Client: Which surface of the target does the binder cover?

Consultant: A helix carrying both hydrophobic and charged side chains, plus neighbouring loops, on a DUF3630 domain-containing protein from Pseudoalteromonas. The structures and every shift in binding are computed, and none is confirmed by experiment.

Client: The target sequence is: MTIIEYHHTHQCIIITPVEPPHDEDFELWSRLFLHHNEITINEYSAGADRHQLRFTYQQQTFNLNFEHYSQSIWINGEGHDAEHLLAALTFYLS

The starting minibinder, 86 residues long, is: SIKIKTIIVELNVEPLKNGLYKVYIAIKAKGVKEEKFERIVNEEELKKFVKELQNVFEGLGFTVTVEYGPGPKAGLLITIKAVKIQ

Predicted structure:
Amino acid sequence: MTIIEYHHTHQCIIITPVEPPHDEDFELWSRLFLHHNEITINEYSAGADRHQLRFTYQQQTFNLNFEHYSQSIWINGEGHDAEHLLAALTFYLS
Amino acid sequence: SIKIKTIIVELNVEPLKNGLYKVYIAIKAKGVKEEKFERIVNEEELKKFVKELQNVFEGLGFTVTVEYGPGPKAGLLITIKAVKIQ
């Protein structure tokens, strides 16, 4: 079971899948994880240490992030309006 | 309440020259806009991609079935059906 947890203090959503995706699979994983009617995937970028998929939910912009070395997966909002939606987004994804 | 989530990934595989294939990928789920994209791969890369899809779905907690059948234009259709009870 994938665990999706809203962290108010850090203003992020922590995502813990049953098995974390390999670095090479993260784009595919993220597109499948975010495949929902109210989510529009905007762009994907990959760096040496981090992958990021930018998406839109309820008119606000969010990032789904993967850090390679820690295998950490989290969502942050771009700005205060997006951050106010993190709890609702957590529920929507759960 | 019990929720069942079903995602279907269709790979329409079209042969190209020199051992390459154009793969049209469609991700489908009830009530969700269909997501489509394309890749050009060789046979080894195609097999790896199907395995990657299975691995990703299983890591997300889905049970996966893969079916092979004829596709349009004398190609191949690979259907990955992923089902999860939430």
């Amino acid at each position: 079971m994938t665990i999706i947890e809203y962290h108010h203090t850090h203003q992020c959503i922590i995502i813990t899948p049953v098995e974390p995706p390999h670095d090479e699979d993260f784009e595919l994983w993220s597109r499948l994880f975010l495949h929902h009617n109210e989510i529009t995937i905007n762009e994907y970028s990959a760096g040496a240490d981090r992958h990021q998929l930018r998406f839109t939910y309820q008119q606000q912009t969010f990032n789904l992030n993967f850090e390679h070395y820690s295998q950490s997966i989290w969502i942050n909002g771009e700005g205060h309006d997006a951050e106010h939606l993190l709890a609702a987004l957590t529920f929507y994804l759960s | 309440s019990i929720k069942i989530k079903t995602i279907i990934v269709e790979l329409n595989v079209e042969p190209l020259k020199n051992g390459l294939y154009k793969v049209y990928i469609a991700i489908k789920a009830k009530g969700v806009k269909e997501e489509k994209f394309e890749r050009i791969v060789n046979e080894e890369e195609l097999k790896k991609f199907v395995k990657e899809l299975q691995n990703v779905f299983e890591g997300l907690g889905f049970t996966v079935t893969v079916e092979y059948g004829p596709g349009p234009k004398a190609g191949l259709l690979i259907t990955i059906k992923a089902v999860k009870i939430q």

Each round mutates the parent, meaning the best binder so far. Take isoleucine in place of Leu53, a helix residue resting on the target's Leu28. Does this variant bind less well than the parent?

Consultant: No, it is predicted to bind about as well, and the parent stays. Ile53 still meets the target's Leu28. Elsewhere, the binder gains contacts with the target's Thr2 and Arg31, while its own Val56 and Leu60 lose some, so the changes may cancel.

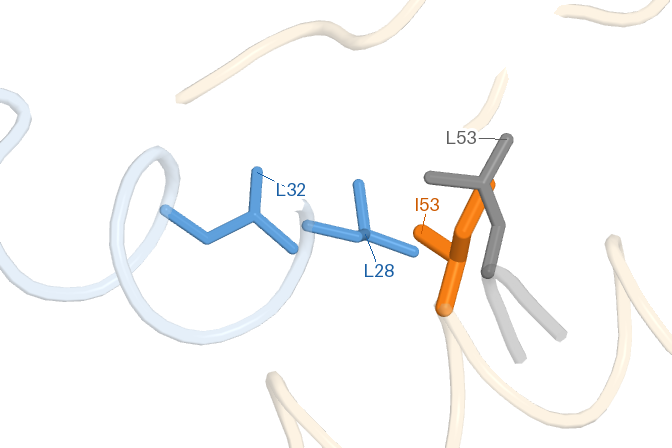
Isoleucine in place of Leu53 near target Leu28 and Leu32, with the old side chain gray, the new one orange and target residues blue. The close-ups each come from a single predicted structure, whose polar contacts are dashed; a bond that most other predictions lack is treated as absent in the text.

Client: Good or bad for binding: isoleucine in place of Phe57 and glutamine in place of Leu60? The originals lie against the target's Leu32 and Trp29, respectively.

Consultant: Bad, by prediction. No reliable bound arrangement emerges, so new contacts are unknown. Hydrophobic contact is probably lost, though neither mutation can be singled out.

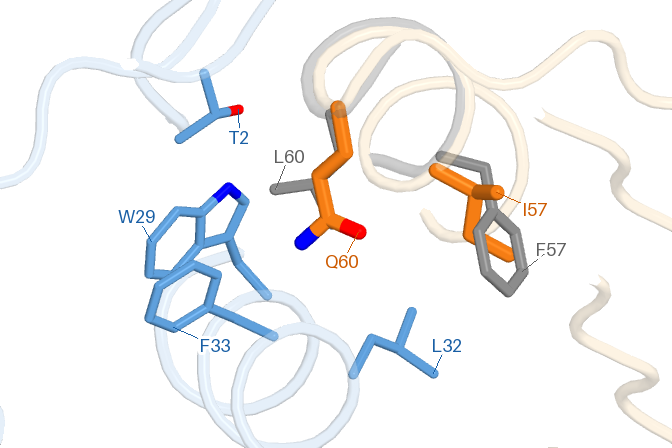
Isoleucine in place of Phe57 and glutamine in place of Leu60, overlaid on the parent's pose near target Trp29 and Leu32.

Client: Is leucine in place of Lys28, with glutamine in place of Gly61, favourable or unfavourable? The strand lysine grazes the target's His35; the loop glycine has no lasting contact.

Consultant: Unfavourable in the prediction, with no dependable pose. Such sparse contacts don't explain why.

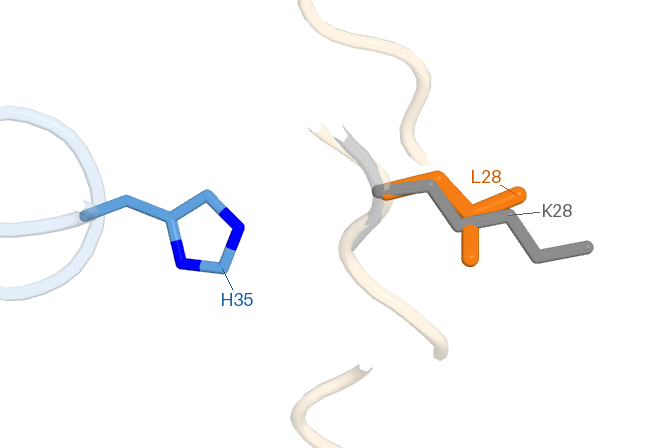
Leucine in place of Lys28, overlaid on the parent's pose near target His35.

Client: The binder's helical Glu52 touches the target's Asp25 and lies near its Glu24. Does aspartate in its place bind less well?

Consultant: Yes, it is expected to, and its placement is uncertain. Aspartate keeps a negative charge beside two acids, while its shorter reach may sacrifice packing.

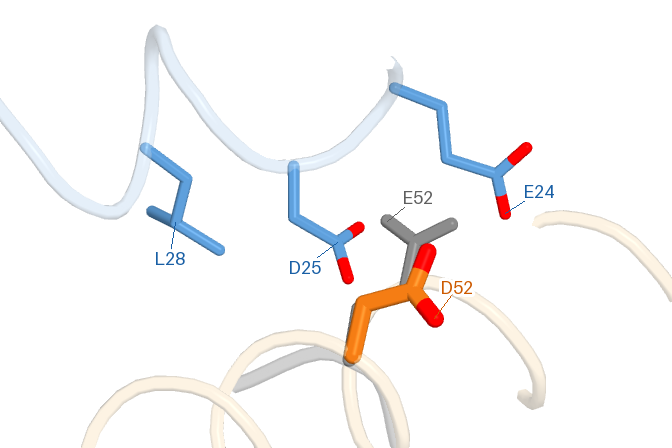
Aspartate in place of Glu52, overlaid on the parent's pose near target Glu24 and Asp25.

Client: Good or bad: glutamine in place of Lys5 and valine in place of Leu60? The strand lysine hydrogen-bonds to the target's His36, and the leucine meets its Trp29.

Consultant: Bad, as modelled, with no convincing complex. Both replacements are shorter, so either might fall short of its partner.

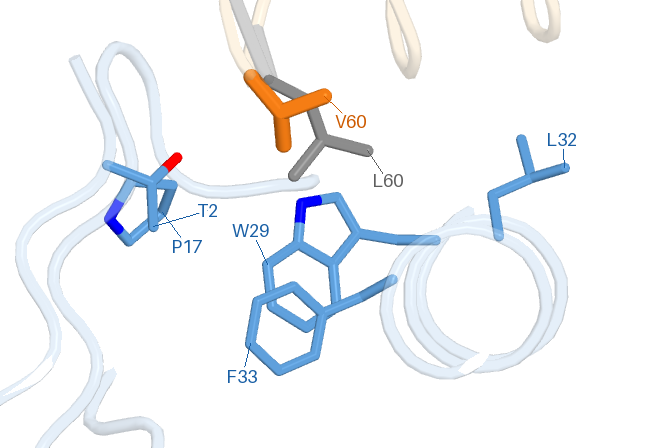
Valine in place of Leu60, overlaid on the parent's pose near target Trp29 and Phe33.

Client: Tell me whether serine in place of Gly31, a loop residue brushing the target's Asn37, is favourable.

Consultant: It is predicted to be unfavourable, and the pose is unresolved. The loop may need glycine's backbone freedom.

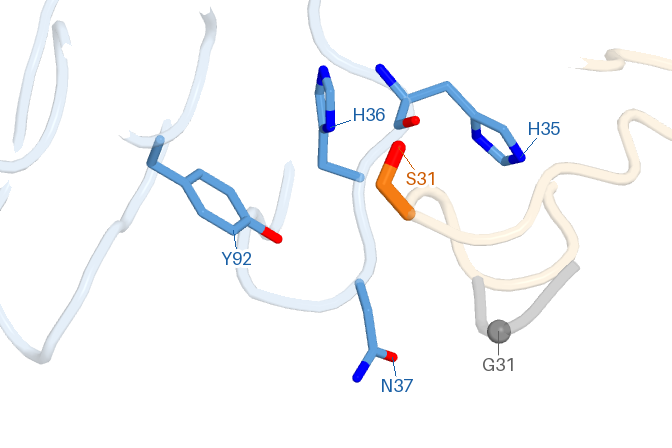
Serine in place of Gly31, overlaid on the parent's pose near target His35, His36 and Asn37.

Client: On the binder's helix, Phe49 just reaches the target's Leu28. Is binding weaker with tyrosine in its place?

Consultant: Yes, predicted binding is weaker, without a trustworthy pose. The added hydroxyl may be awkward in hydrophobic surroundings.

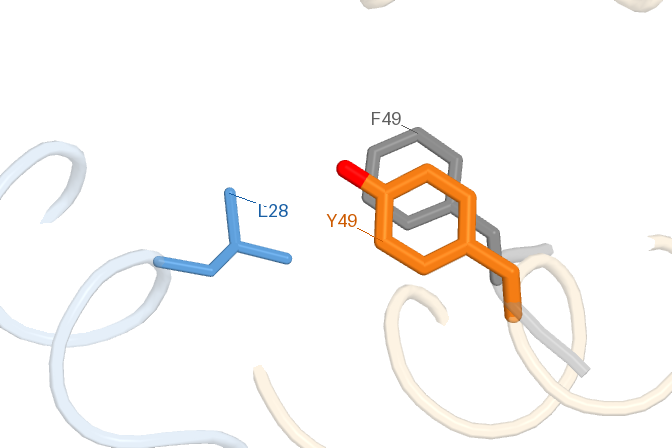
Tyrosine in place of Phe49, near target Leu28.

Client: Good or bad: phenylalanine in place of Val9, a strand residue with no consistent target contact?

Consultant: Bad, according to the prediction, which cannot place the binder securely. The ring might crowd the binder's own core, but the contacts offer no explanation.

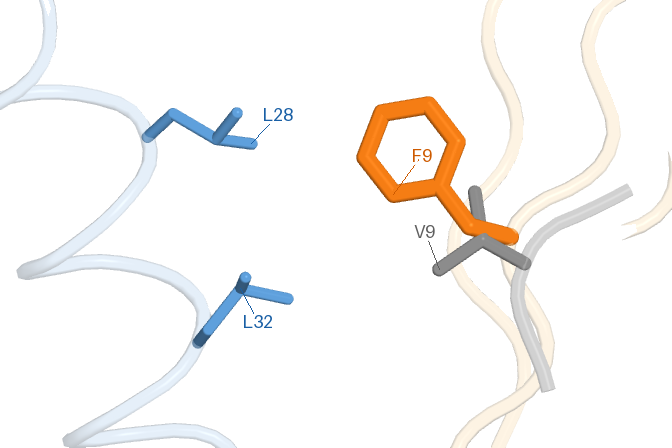
Phenylalanine in place of Val9, near target Leu28 and Leu32.

Client: Favourable or unfavourable: leucine in place of Ile27 and glycine in place of Ala29? The strand isoleucine presses on the target's Leu32 and His35; the loop alanine skims that histidine.

Consultant: Unfavourable as computed, with no clear docking. Altered branching could spoil the fit, or glycine could loosen the loop.

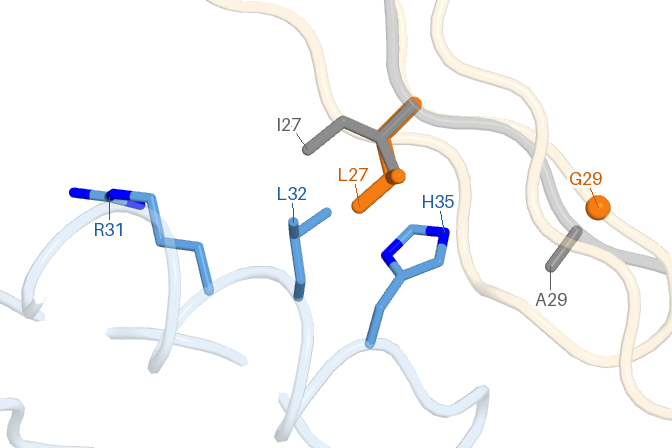
Leucine in place of Ile27 and glycine in place of Ala29, overlaid on the parent's pose near target Leu32 and His35.

Client: Does arginine in place of Lys28, at the fringe of the target's His35, weaken binding?

Consultant: Yes, in the prediction, and no firm pose results. Keeping the positive charge is apparently not enough.

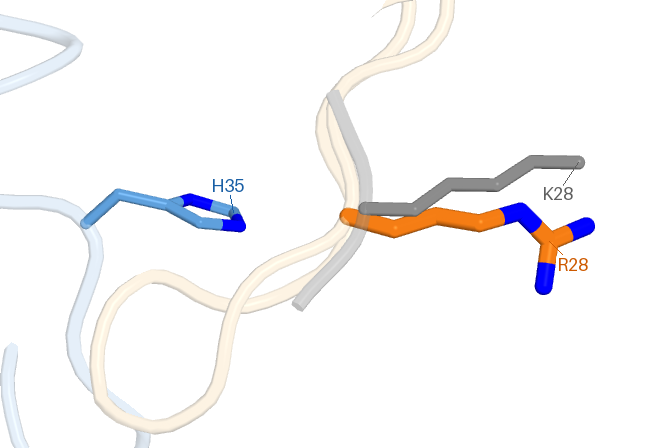
Arginine in place of Lys28, overlaid on the parent's pose near target His35.

Client: Good or bad: threonine in place of that same lightly touching Lys28?

Consultant: Bad, as modelled, again without a reliable pose. Threonine generally suits strands, and the faint original contact leaves this unexplained.

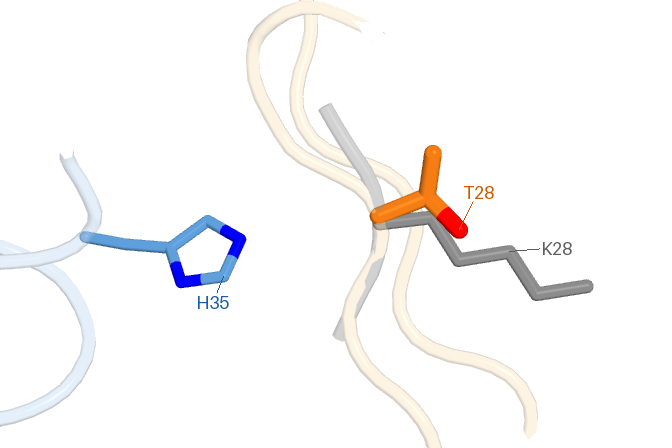
Threonine in place of Lys28, overlaid on the parent's pose near target His35.

Client: Is isoleucine in place of Lys48 favourable? This helix residue has no regular partner on the target.

Consultant: The prediction is unfavourable, with the binder's position in doubt. Nothing in the contacts accounts for it.

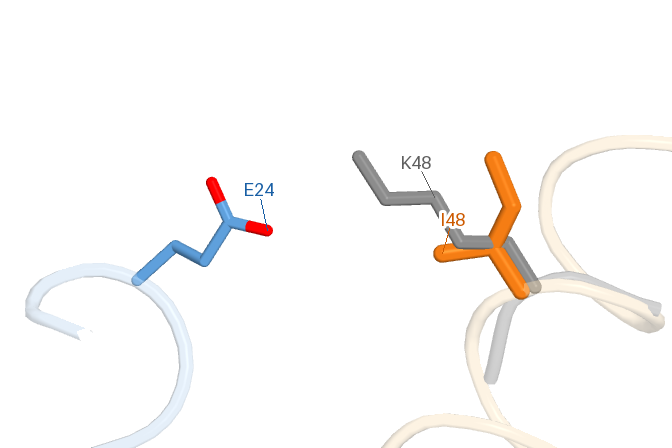
Isoleucine in place of Lys48, overlaid on the parent's pose near target Glu24.

Client: Consider asparagine in place of Ala29, which skims the target's His35, and aspartate in place of Glu52, which touches its Asp25. Does that bind less well?

Consultant: Yes, it is predicted to, with no settled pose. The aspartate fares worse alone too, so asparagine's part is unknown. The starting design is still the parent.

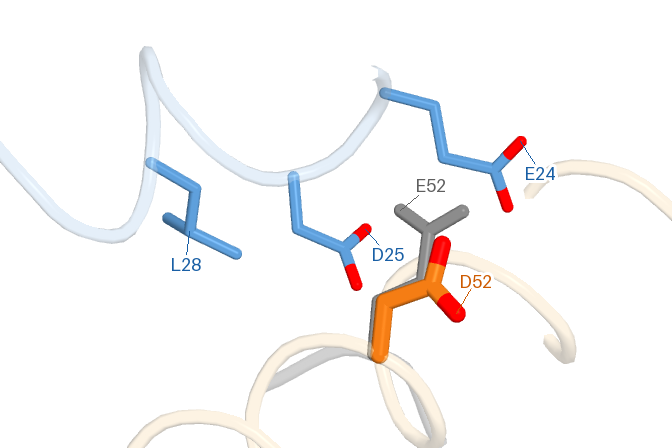
Aspartate in place of Glu52, overlaid on the parent's pose near target Glu24, Asp25 and Leu28.

Client: Good or bad: phenylalanine in place of Glu52, beside the target's Glu24 and Asp25?

Consultant: Good, with a large predicted gain, and this becomes the parent. The ring lies against the target's Asp25 and Leu28, probably replacing charge repulsion with useful packing. The binder's Lys5 and Ile7 also gain contacts with the target's His35, although its Leu53 and Val56 leave the target's Leu28.

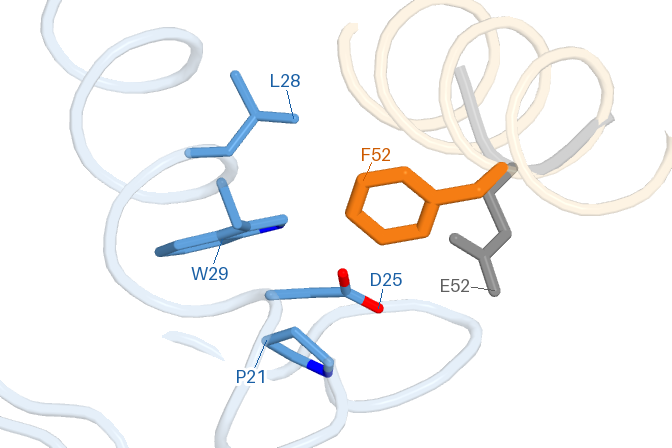
Phenylalanine in place of Glu52 near target Pro21, Asp25, Leu28 and Trp29, with the old binder overlaid on the new pose.

Client: Is serine in place of Val32 favourable or unfavourable? That loop valine nestles against the target's His35, His36 and Asn37.

Consultant: Unfavourable, by prediction. Serine only brushes the target's His35 and Asn37, and the binder's Ile27 loses that histidine. Valine's nonpolar bulk seems to hold the loops together.

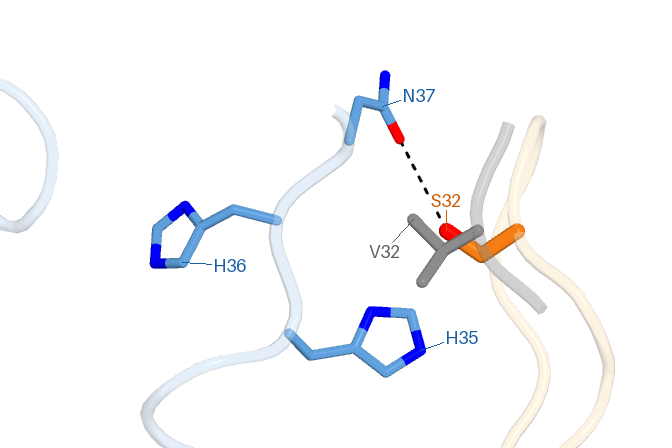
Serine in place of Val32, near target His35, His36 and Asn37.

Client: The binder's Phe37, on a strand, covers the target's Glu27, Leu28 and Arg31. Does leucine in its place bind less well?

Consultant: No, it is predicted to bind better, and is carried forward. Leucine keeps those partners, while the binder's Leu53 regains the target's Leu28 and its Val56 loses the target's Leu32. The smaller side chain may let the surfaces settle more comfortably.

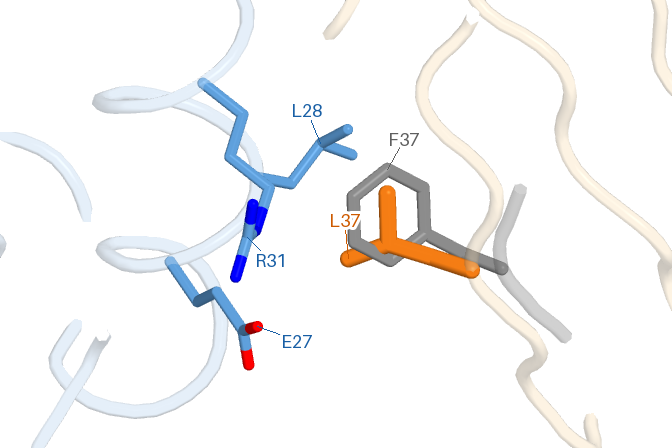
Leucine in place of Phe37, near target Glu27, Leu28 and Arg31.

Client: Good or bad: tyrosine in place of Lys5 and histidine in place of Ile27? The lysine hydrogen-bonds to the target's His36 and His35 backbone; the isoleucine contacts its Leu32 and His35.

Consultant: Bad, with a large predicted loss and no credible pose. Tyrosine may forfeit those hydrogen bonds, and histidine brings polarity to a hydrophobic contact. Either or both could be responsible.

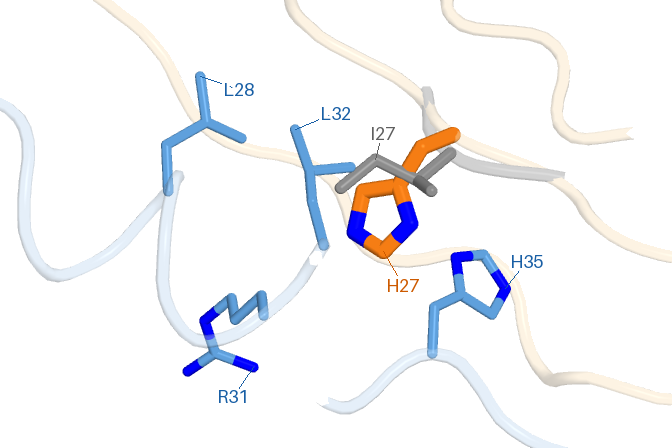
Histidine in place of Ile27, near target Arg31, Leu32 and His35.

Client: Favourable or unfavourable: arginine in place of that same Lys5, with isoleucine in place of Leu53, which touches the target's Leu28?

Consultant: Favourable in the prediction, so both enter the parent. Arg5 keeps the hydrogen bonds and adds packing against the target's His36, while Ile53 reaches its Leu28 and Leu32. The binder's Phe52 also gains the target's Pro21 and Trp29, though a hydrogen bond to target Thr2 goes. Broader packing probably helps. Isoleucine alone looks neutral, but on a different parent, so arginine cannot take sole credit.

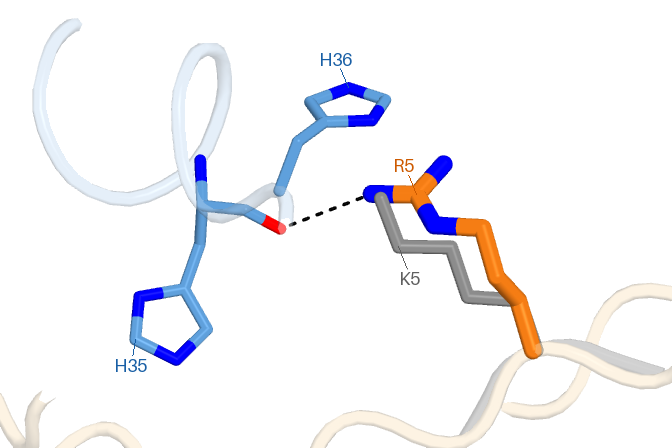
Arginine in place of Lys5, near target His35 and His36.

Client: With tryptophan in place of Val56 and serine in place of Phe57, is binding weaker? Both helix residues touch the target's Leu32, and the valine also meets its Trp29.

Consultant: Yes, modelled binding is weaker, and the parent stays. Tryptophan adds the target's Phe33, but serine makes no lasting contact. The binder's Ile53 also loses target Leu32, and its Ile7 loses target His35. Those losses seem to outweigh the gain.

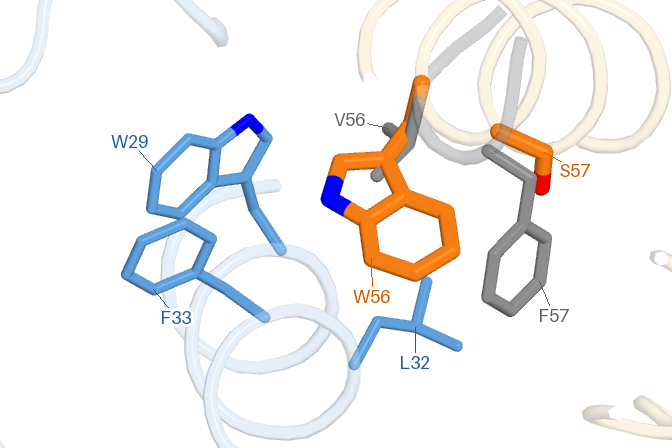
Tryptophan in place of Val56 and serine in place of Phe57, near target Trp29, Leu32 and Phe33.

Client: Which design is best overall?

Consultant: The one carrying Arg5, Leu37, Phe52 and Ile53, predicted to bind far better than the start: SIKIRTIIVELNVEPLKNGLYKVYIAIKAKGVKEEKLERIVNEEELKKFVKFIQNVFEGLGFTVTVEYGPGPKAGLLITIKAVKIQ

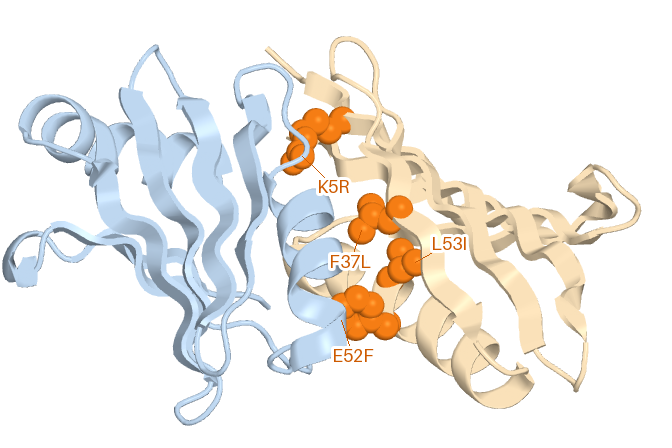
The final complex, with the target pale blue, the binder pale orange and side chains that differ from the start as orange spheres.

Client: What does this target want from a binder?

Consultant: The predictions favour hydrophobic cover over the target's Leu28, Trp29, Leu32 and Phe33. The binder's helix supplies it through aromatic Phe49, Phe52 and Phe57 and aliphatic Ile53, Val56 and Leu60, helped by Ile27 and a compact Leu37 on its strands.

At the target's His35 and His36, they favour a long hydrogen-bond donor such as the binder's Arg5, flanked by nonpolar Ile7 and Val32. Around the edges, binder Glu35 and Arg39 form salt bridges with target Arg31 and Asp25, respectively, and binder Gly59 pairs backbones with target Thr2, though no round mutates those three.

In the binder, the predictions argue against an acid at position 52, a small polar residue at 32, and combinations that make 27, 57 or 60 polar. They also advise care with Val9, Lys28, Gly31 and Lys48, where the replacements tried fare worse even though the originals hardly touch the target.